# A nanobody against the strands of an Actinomyces oxidoreductase

A tyrosine on a strand, offering both an aromatic ring and backbone hydrogen bonds, marked the site addressed by this nanobody on an oxidoreductase from Actinomyces. All structures and outcomes here were computed rather than measured, and real binding may differ.

Target sequence: MPLVSWEPLRGSADALDPVAEALGGDPSKSLLVQETAELAAVAASLGKPTQLIWQRLRRGIYHEAILSVEGVITLSDGRSFTDPTSAANAAQAVTDADGWRVWRVGVHGAHLGDLRDDLADRSF

Starting nanobody: QVQLVESGGGLVQVGGSLRLSCVVSGSISSLGLIGWYRQAPGKRREMVADIMTSGFTDYAGSVKGRFTISRDNAKKTSYLQMNNVKPEDTGVYYCRLLGYGDYWGQGTQVTVSS

This is the structural model for those sequences.
Amino acid sequence: MPLVSWEPLRGSADALDPVAEALGGDPSKSLLVQETAELAAVAASLGKPTQLIWQRLRRGIYHEAILSVEGVITLSDGRSFTDPTSAANAAQAVTDADGWRVWRVGVHGAHLGDLRDDLADRSF
Amino acid sequence: QVQLVESGGGLVQVGGSLRLSCVVSGSISSLGLIGWYRQAPGKRREMVADIMTSGFTDYAGSVKGRFTISRDNAKKTSYLQMNNVKPEDTGVYYCRLLGYGDYWGQGTQVTVSS
Repeated sequence: MPLVSWEPLRGSADALDPVAEALGGDPSKSLLVQETAELAAVAASLGKPTQLIWQRLRRGIYHEAILSVEGVITLSDGRSFTDPTSAANAAQAVTDADGWRVWRVGVHGAHLGDLRDDLADRSF
Repeated sequence: QVQLVESGGGLVQVGGSLRLSCVVSGSISSLGLIGWYRQAPGKRREMVADIMTSGFTDYAGSVKGRFTISRDNAKKTSYLQMNNVKPEDTGVYYCRLLGYGDYWGQGTQVTVSS
């Protein structure tokens, strides 16, 4: 049984995001729910508490965080988040960070987005 | 401007212990992640352990349970306690500071003898 089947709208490019539909049609809330689920999957695949680093030498940016096996990102100041973008925005005090692109697993590790994409490729 | 100086290397017998220190000096307002790396002759440099500002640690599998990394942020110092050393632990040990910059020390030699 497909999880996203149905809708009063025909599958055009303008079709509503199915997760947004389940959350009352707000695409930003749907995106947050999707990021939360994706982060939990990445965390489970890592199987242990994991370092996250965001560094950009030319911009003077450096942030540390810990990703728990349950998918919770805890910043160095103790604030916790269940999606990478909220963690990134809070860490840099901005509103437009892309958490999947800025957080790396360890010093030389993959970005969280790469790990998310690897899991998606392995699934049917 | 920023300097990292490793110390505490030397000759140690198999099964013995050694403690390395890395002191960070110069004009830096805050530390970031401190790491220890090692390089044996003819091999590439490899990560041994690192420690976040918070104290969260990560270790290479080959040293887990034998080595302990720690840090004292007030002294701008990291320590690598090496226990139950093996011949494979022989090499030059480098300290690295990753934060608002990326800095390396000059290294300290550790030689494990039988």

Residues were numbered sequentially along each chain, not by an antibody scheme. The tyrosine, target Y62, met two binder loops: L33 of CDR1 made a backbone hydrogen bond to it, and Y100 of CDR3 lay against it. CDR2 covered target Q51, E64 and I66, while CDR3 also reached target Q55 and the loop bearing V107 and H108. Each step altered the running best, initially this starting design.

## CDR3 and CDR2 along the strands

Step 1 was G99->Q in CDR3, where the glycine made a backbone hydrogen bond to target Q55. As a result of this replacement, predicted affinity decreased. Glutamine kept that bond but added no contact, so it may have cost backbone freedom for no return.

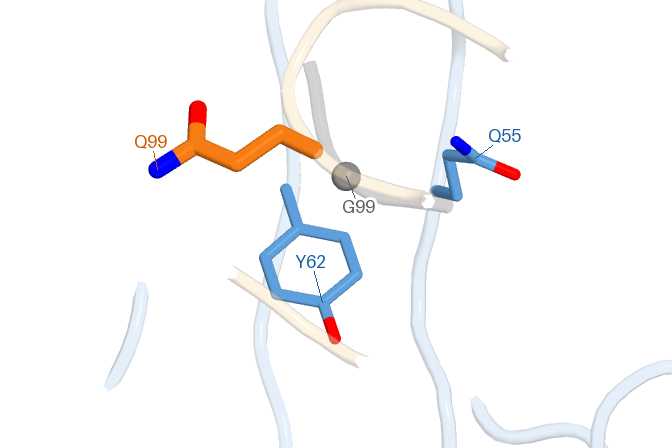
G99->Q beside target Q55 and Y62, with the old side chain gray, the new one orange and target residues blue. Each close-up shows one of several predicted models, with close polar atoms joined by dashes; the discussion ignores those that don't recur across predictions.

Step 2 combined G32->D/D50->P/L98->V/Y100->R. Binder G32 had grazed target Y62 and E64, and D50 had hydrogen-bonded to target Q51. L98 had rested on target Q55 and V107, and Y100 on target G60, I61 and Y62. The set left the nanobody a much weaker predicted binder, with no reliable placement on the target. Proline cannot reproduce aspartate's side-chain hydrogen bonding and may have distorted CDR2, although any of the replacements could have contributed.

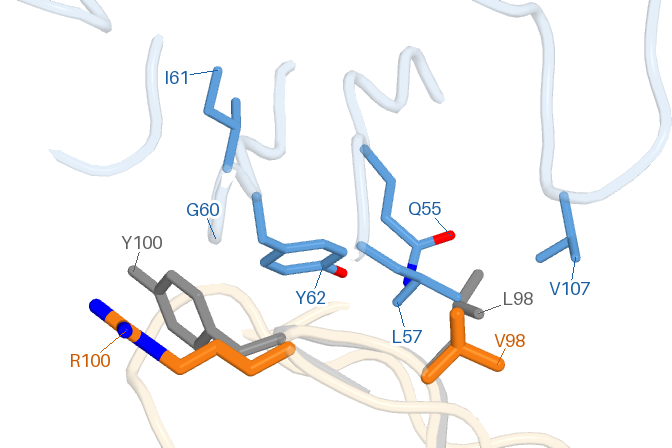
L98->V and Y100->R laid onto the earlier pose, near target Q55, G60, Y62 and V107.

Step 3 made D50->E/S54->T/F56->L/G101->S. In CDR2, D50 had bonded to target Q51, S54 had brushed target E64 and I66, and F56 had covered target P49, T50, Q51 and I66. G101 had a backbone bond to target Q55. Following these replacements, the nanobody was predicted to bind far more weakly.

The longer E50 lay against target V107 instead of bonding to Q51, and S101 lost the bond to target Q55. L56 kept target Q51 and I66, adding a backbone bond to the former, while T54 stayed peripheral. The lost hydrogen bonds offered a plausible explanation.

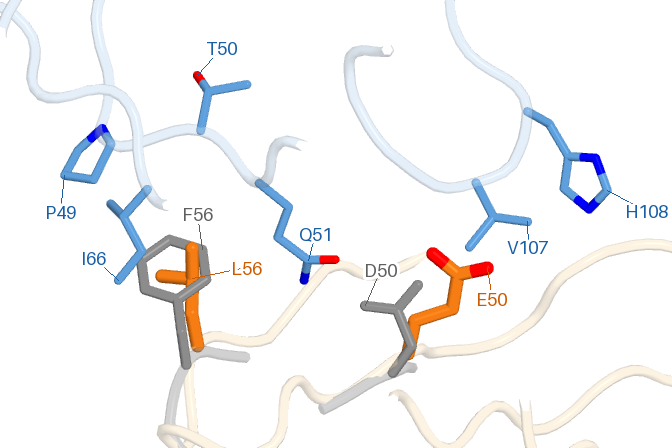
F56->L and D50->E with target P49, T50, Q51, I66, V107 and H108.

Step 4 tried G99->Y at the glycine whose backbone bonded to target Q55. Relative to the running best, expected affinity was greatly lowered. Tyrosine retained the bond and gained contact with target Y62, so the contacts did not explain the loss. Perhaps the loop could not comfortably hold another large ring.

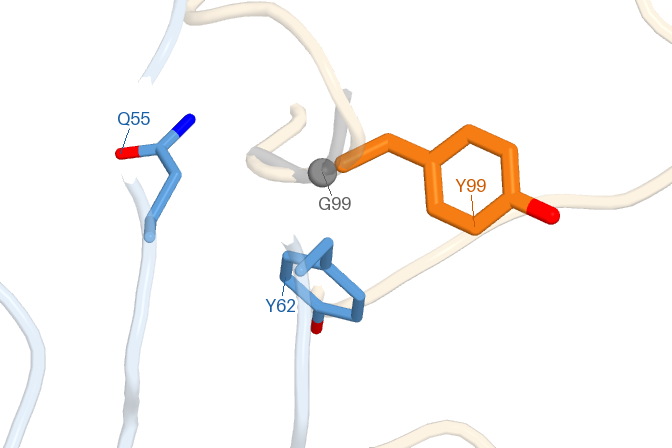
G99->Y with target Q55 and Y62.

Step 5 was L33->I/D50->T/F56->W/D58->N. L33 had nestled against target I53 and V107, with backbone bonds to target Y62 and E64. D50 had bonded to target Q51, F56 had covered the surrounding patch, and D58 had skimmed target K48 and Q51. The computed outcome was a strongly destabilized complex, without a dependable pose. Branching close to the backbone at 33 and 50, or the bulk of tryptophan, might have spoiled the fit.

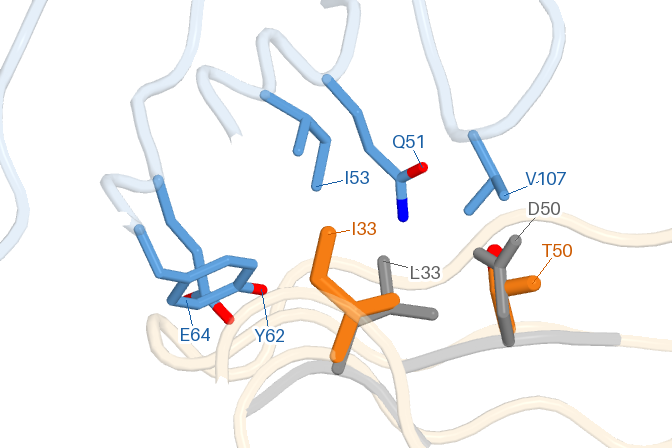
L33->I and D50->T laid onto the earlier pose, among target Q51, I53, Y62, E64 and V107.

## CDR3 and CDR1 around target V107 and Y62

Step 6, still from the starting design, was L98->F, at a CDR3 leucine touching target Q55 and V107. The call was that predicted binding went up, and this became the running best. Phenylalanine touched the same residues, and its broader, rigid face probably covered them better. The gain came despite lost backbone bonds from L33 to target E64 and from G101 to target Q55, and lost contact between Y100 and target G60.

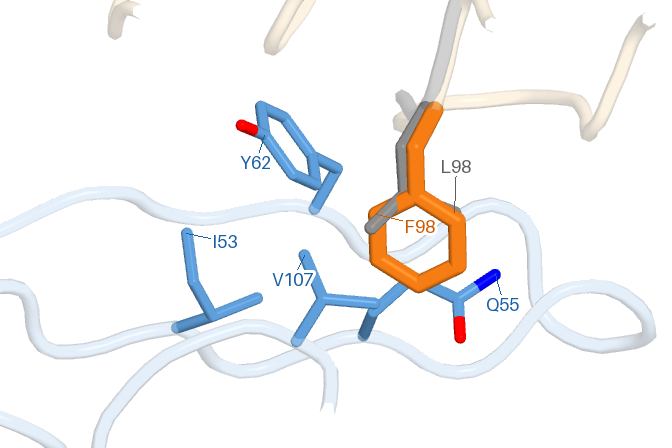
L98->F with target I53, Q55, Y62 and V107.

Step 7 repeated G99->Q, now beside F98, with the glycine still bonded to target Q55. As a result, computed affinity fell steeply. Glutamine kept the bond and reached target Y62, and its neighbors gained contacts too. Those additions did not account for the result, which might have reflected strain between F98 and Y100.

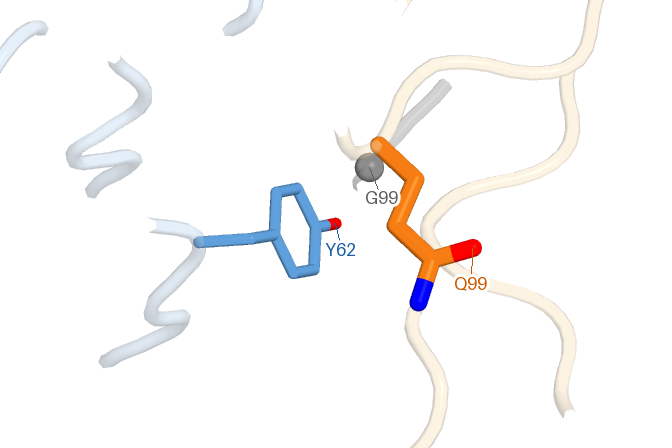
G99->Q next to target Y62.

Step 8 made G32->N in CDR1, where glycine had only grazed target Y62 and E64. This left the design a weaker binder in the prediction. Asparagine made no closer contact, while L33 lost its backbone bond to target Y62 and T53 lost its bonds to target E64. Despite some new packing elsewhere, the pattern suggested that G32 helped position the residues that bonded to this strand.

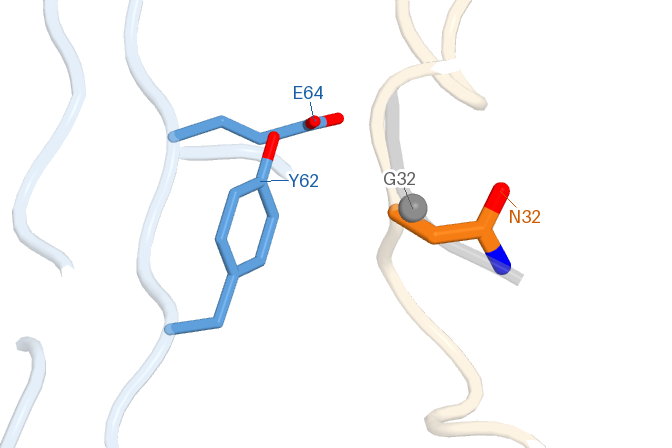
G32->N with target Y62 and E64.

## The flanks at target I66 and G60

Step 9 combined M52->I/F56->L/G99->Q/Y100->R. In the running best, M52 touched target Q51, E64 and A65, and F56 covered target P49, T50, Q51 and I66. G99 bonded to target Q55, and Y100 leaned on target Y62. Following these replacements, the nanobody was expected to bind more strongly, and all four were carried forward alongside F98.

I52 met target Q51, E64 and I66. L56 kept the ring's partners and added a backbone bond to target Q51, perhaps because a smaller side chain allowed a closer approach. Q99 kept the bond to target Q55 and lay against Y62, R100 hydrogen-bonded to the backbone of target G60, and G101 regained its bond to target Q55. No single replacement could be credited. Since G99->Q alone had twice been unfavorable, its companions presumably accommodated or outweighed it.

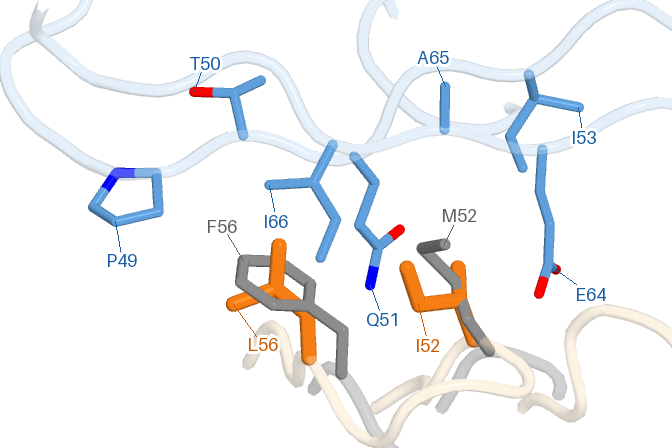
F56->L and M52->I with target P49, T50, Q51, E64, A65 and I66.

Step 10 tried G32->N/L56->N/T57->Y/D102->Q. G32 had lightly touched target Y62 and E64, as T57 had target Q51. L56 had covered the patch around target P49 and I66, and D102 had rested on target L57 in a helix. Against the running best, predicted affinity was sharply lowered, and no trustworthy pose emerged. A polar asparagine probably suited the nonpolar P49 and I66 poorly, and G32->N had already been unfavorable alone.

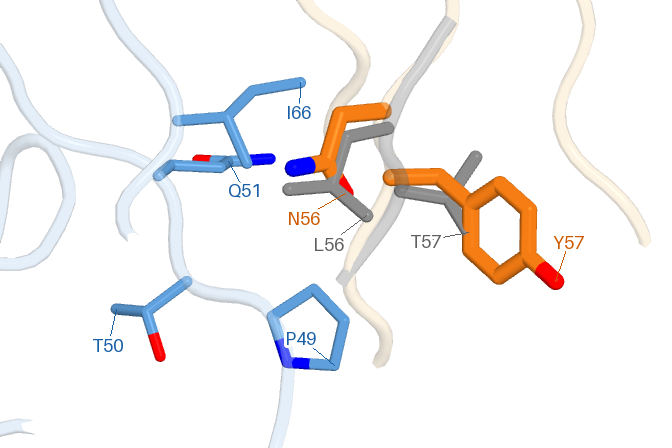
L56->N and T57->Y laid onto the earlier pose, by target P49, T50, Q51 and I66.

Step 11 was R100->G, removing the side chain that lay against target G60 and bonded to its backbone. The modelled outcome was a less stable complex. Glycine only skimmed that region, Q99 lost its hold on target Q55 and Y62, and the contacts of L33 and F98 shifted. Arginine, a long hydrogen-bond donor suited to backbone carbonyls, may therefore have steadied its neighbors as well.

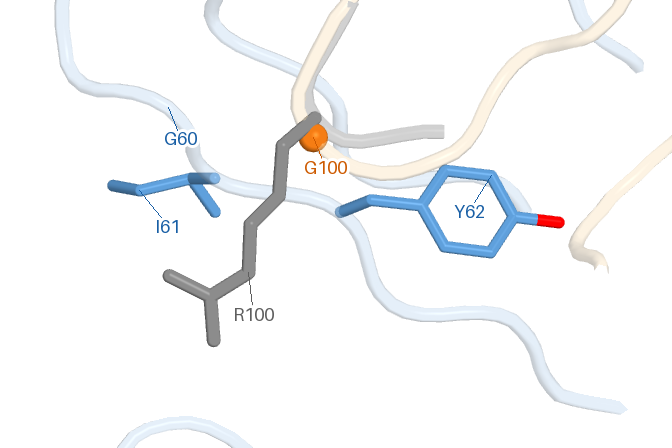
R100->G with target G60, I61 and Y62.

## The strand faces at target Q51 and E64

Step 12 made D50->F, replacing the aspartate that hydrogen-bonded to target Q51. Here the call was that predicted binding went far down. The nanobody could not be placed with confidence. Phenylalanine is bulky and cannot bond to a glutamine amide as aspartate does, so this single replacement suggested a need for a short polar group.

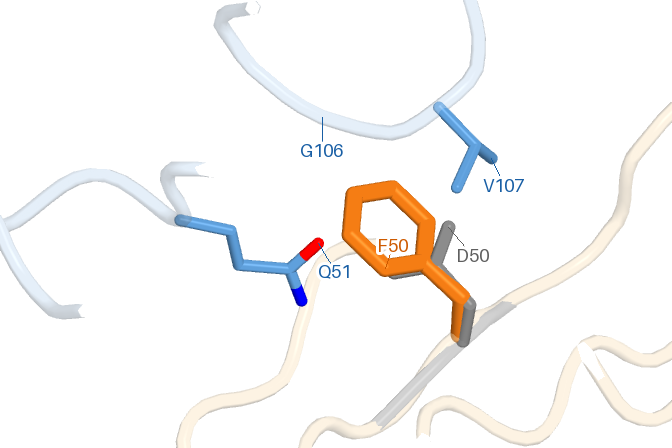
D50->F laid onto the earlier pose, near target Q51, G106 and V107.

Step 13 was T53->Q/L56->I/R96->S/F98->L. T53 had bonded to target E64 through backbone and side chain, and L56 had held the patch around target Q51. R96 by now only brushed target H108, and F98 rested on target V107. As a result of the set, expected affinity decreased greatly, and the pose became uncertain. Glutamine may have been too long to mimic threonine, and leucine at 98 reversed an earlier gain.

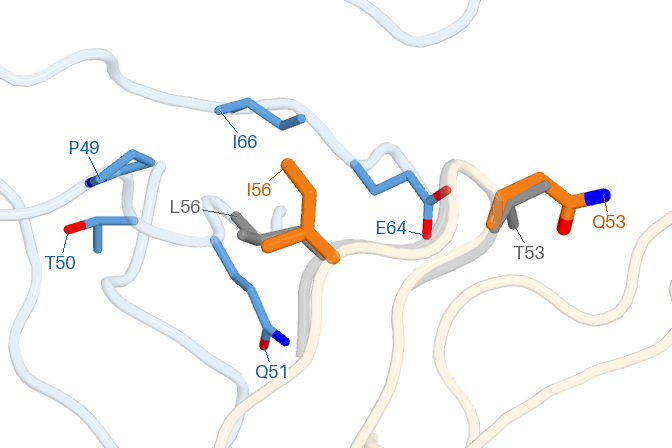
L56->I and T53->Q laid onto the earlier pose, with target P49, T50, Q51, E64 and I66.

Step 14 combined L33->W/T53->H/R96->A/F98->H. L33 had touched target I53 and V107 and bonded to the backbone-lined strand at Y62, while T53, R96 and F98 had met target E64, H108 and V107, respectively. These replacements left a far weaker predicted binder with no convincing pose. Tryptophan might have crowded the leucine's place, and histidine at 98 offered the target's valine a more polar partner.

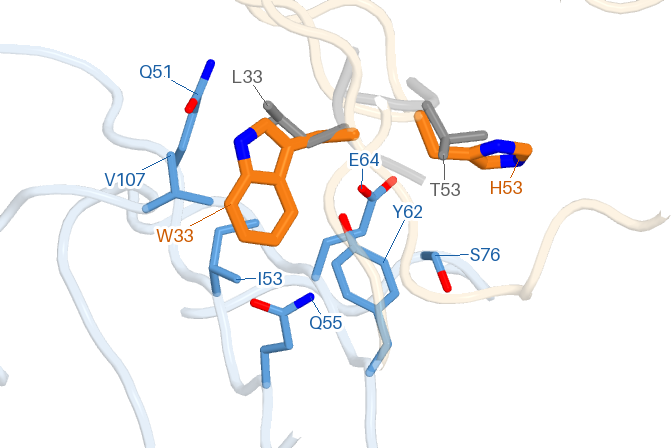
L33->W and T53->H laid onto the earlier pose, near target I53, Y62, E64 and V107.

Step 15 made L33->I/I51->L/L56->I/Q99->K. L33 had sat against target I53 and V107, and L56 against target P49 through Q51 and I66. I51 had scarcely reached target Q51, and Q99 had engaged target Q55 and Y62. Following the change, modelled binding was much weaker, and no reliable arrangement was found. Leucine and isoleucine share a size but branch differently, so shape may have mattered, though the new charge at 99 could also have been responsible.

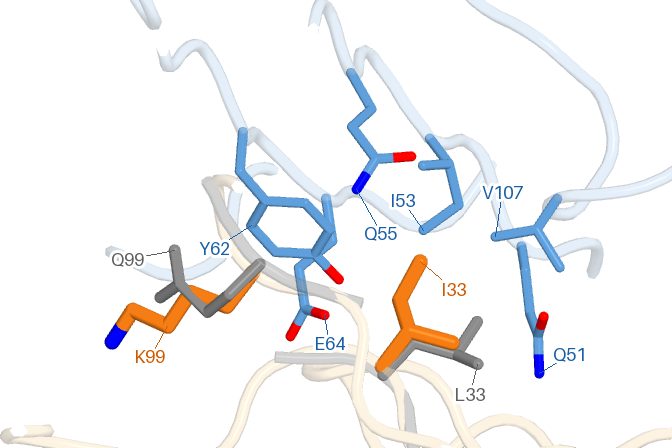
L33->I and Q99->K laid onto the earlier pose, with target I53, Q55, Y62 and V107.

## CDR3 at target Q55 and CDR2 at target Q51

Step 16 tried Q99->F, where glutamine had a backbone bond to target Q55 and leaned on target Y62. Relative to the running best, computed affinity was lowered. Phenylalanine preserved both interactions and F98 gained target I53 and Q55, so the contacts gave no explanation. As in step 4, a ring at 99 reached the target's tyrosine without predicted benefit.

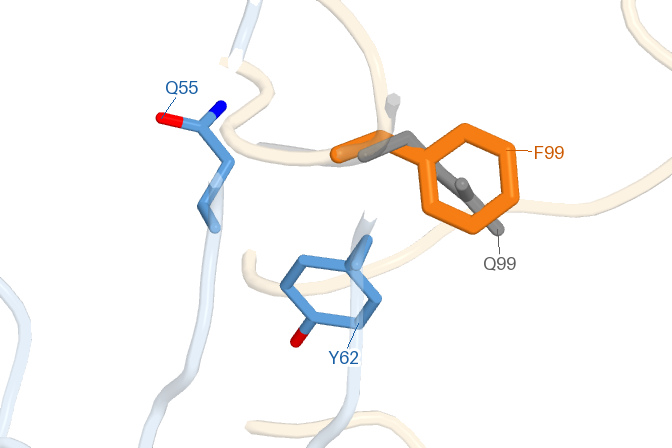
Q99->F with target Q55 and Y62.

Step 17 was D50->W/F98->E/Q99->D/G101->P. D50 had bonded to target Q51, F98 had covered target V107, and Q99 and G101 had made backbone bonds to target Q55. The predicted outcome was a severely destabilized complex with no credible pose. Possible causes included bulk at 50, a charge facing the target's valine, and proline's rigidity and lack of an amide hydrogen.

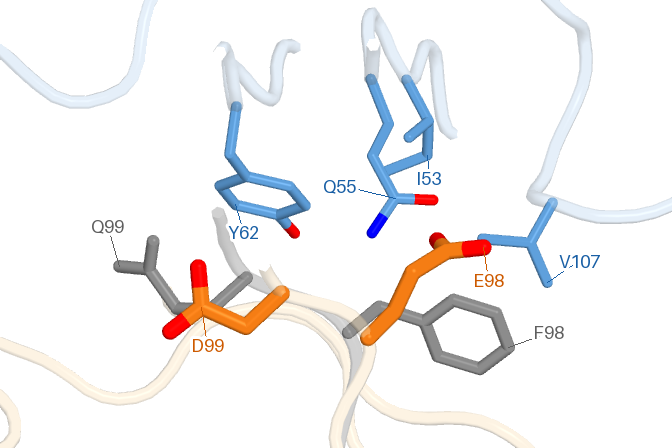
F98->E and Q99->D laid onto the earlier pose, by target I53, Q55, Y62 and V107.

Step 18 combined G32->D/D50->G/L56->I/F98->L. G32 had bordered target Y62 and E64, D50 and L56 had both bonded to target Q51, and F98 had touched target V107. The call was that expected binding went steeply down, and the placement was again unreliable. Losing the polar side chain at 50 and the ring at 98 probably contributed, although the effects could not be separated.

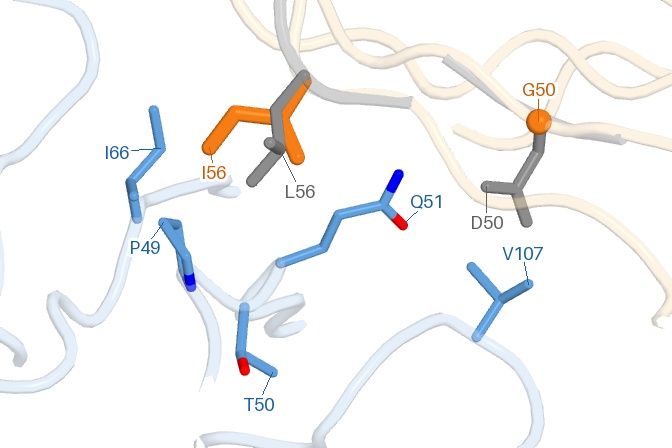
L56->I and D50->G laid onto the earlier pose, with target P49, T50, Q51, I66 and V107.

Step 19 made D50->N/L56->M/F98->M/D102->S. D50 and L56 had held target Q51, while F98 and D102 had rested on target V107 and L57, respectively. As a result of these replacements, predicted affinity decreased. The nanobody took a different pose, with M56 on target V107, M98 on target L57 and G60, and N50 and S102 hardly engaged. The set had apparently weakened the preference for the earlier orientation.

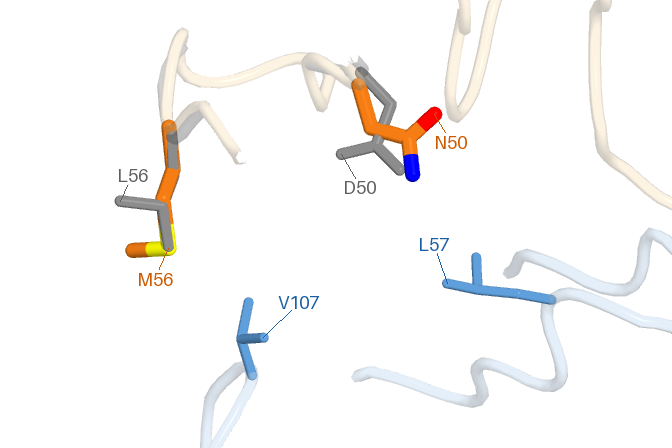
L56->M and D50->N near target L57 and V107, with the old binder laid onto the new pose.

## The whole interface

The best design overall came from step 9 and carried M52->I/F56->L/L98->F/G99->Q/Y100->R. It was predicted to bind far better than the start, with a confidently modelled interface.

Final nanobody: QVQLVESGGGLVQVGGSLRLSCVVSGSISSLGLIGWYRQAPGKRREMVADIITSGLTDYAGSVKGRFTISRDNAKKTSYLQMNNVKPEDTGVYYCRLFQRGDYWGQGTQVTVSS

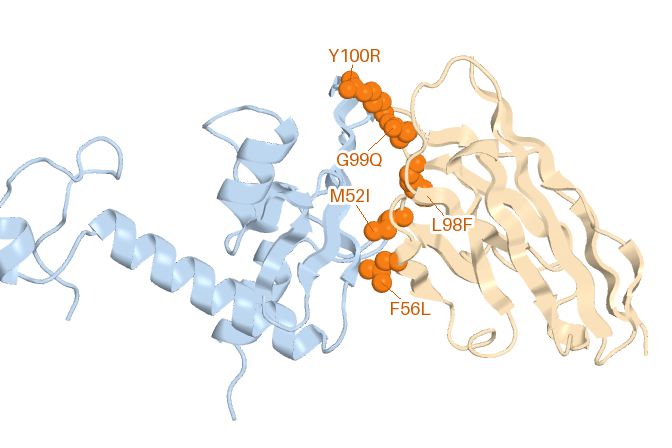
The final complex, with the target pale blue, the binder pale orange and side chains that differ from the start as orange spheres.

The predictions favored a binder that combined nonpolar packing with hydrogen bonds along the target's strands. Packing came from leucine at 33 against target I53 and V107, phenylalanine at 98 against V107, and aliphatic side chains at 52 and 56 around target Q51 and I66, though that pair was never tested alone. The polar anchors were a short aspartate at 50 for target Q51, threonine at 53 for target E64, arginine at 100 for the backbone of target G60, and backbone bonds from 99 and 101 to target Q55. Around them, binder Y37 bonded to target H108, D102 touched target L57, and D58 formed a salt bridge with target K48, which still lay near the like charge of binder K64.

The predictions also favored keeping glycine at 32 and, less certainly, at 101. They disfavored aromatic rings at 50 and 99, and every variant that replaced L33, D50 or T53 or put isoleucine at 56, although most of that evidence came from combined replacements. Glutamine at 99 was accepted only together with I52, L56 and R100, so extra contact with target Y62 was not in itself enough to improve predicted binding.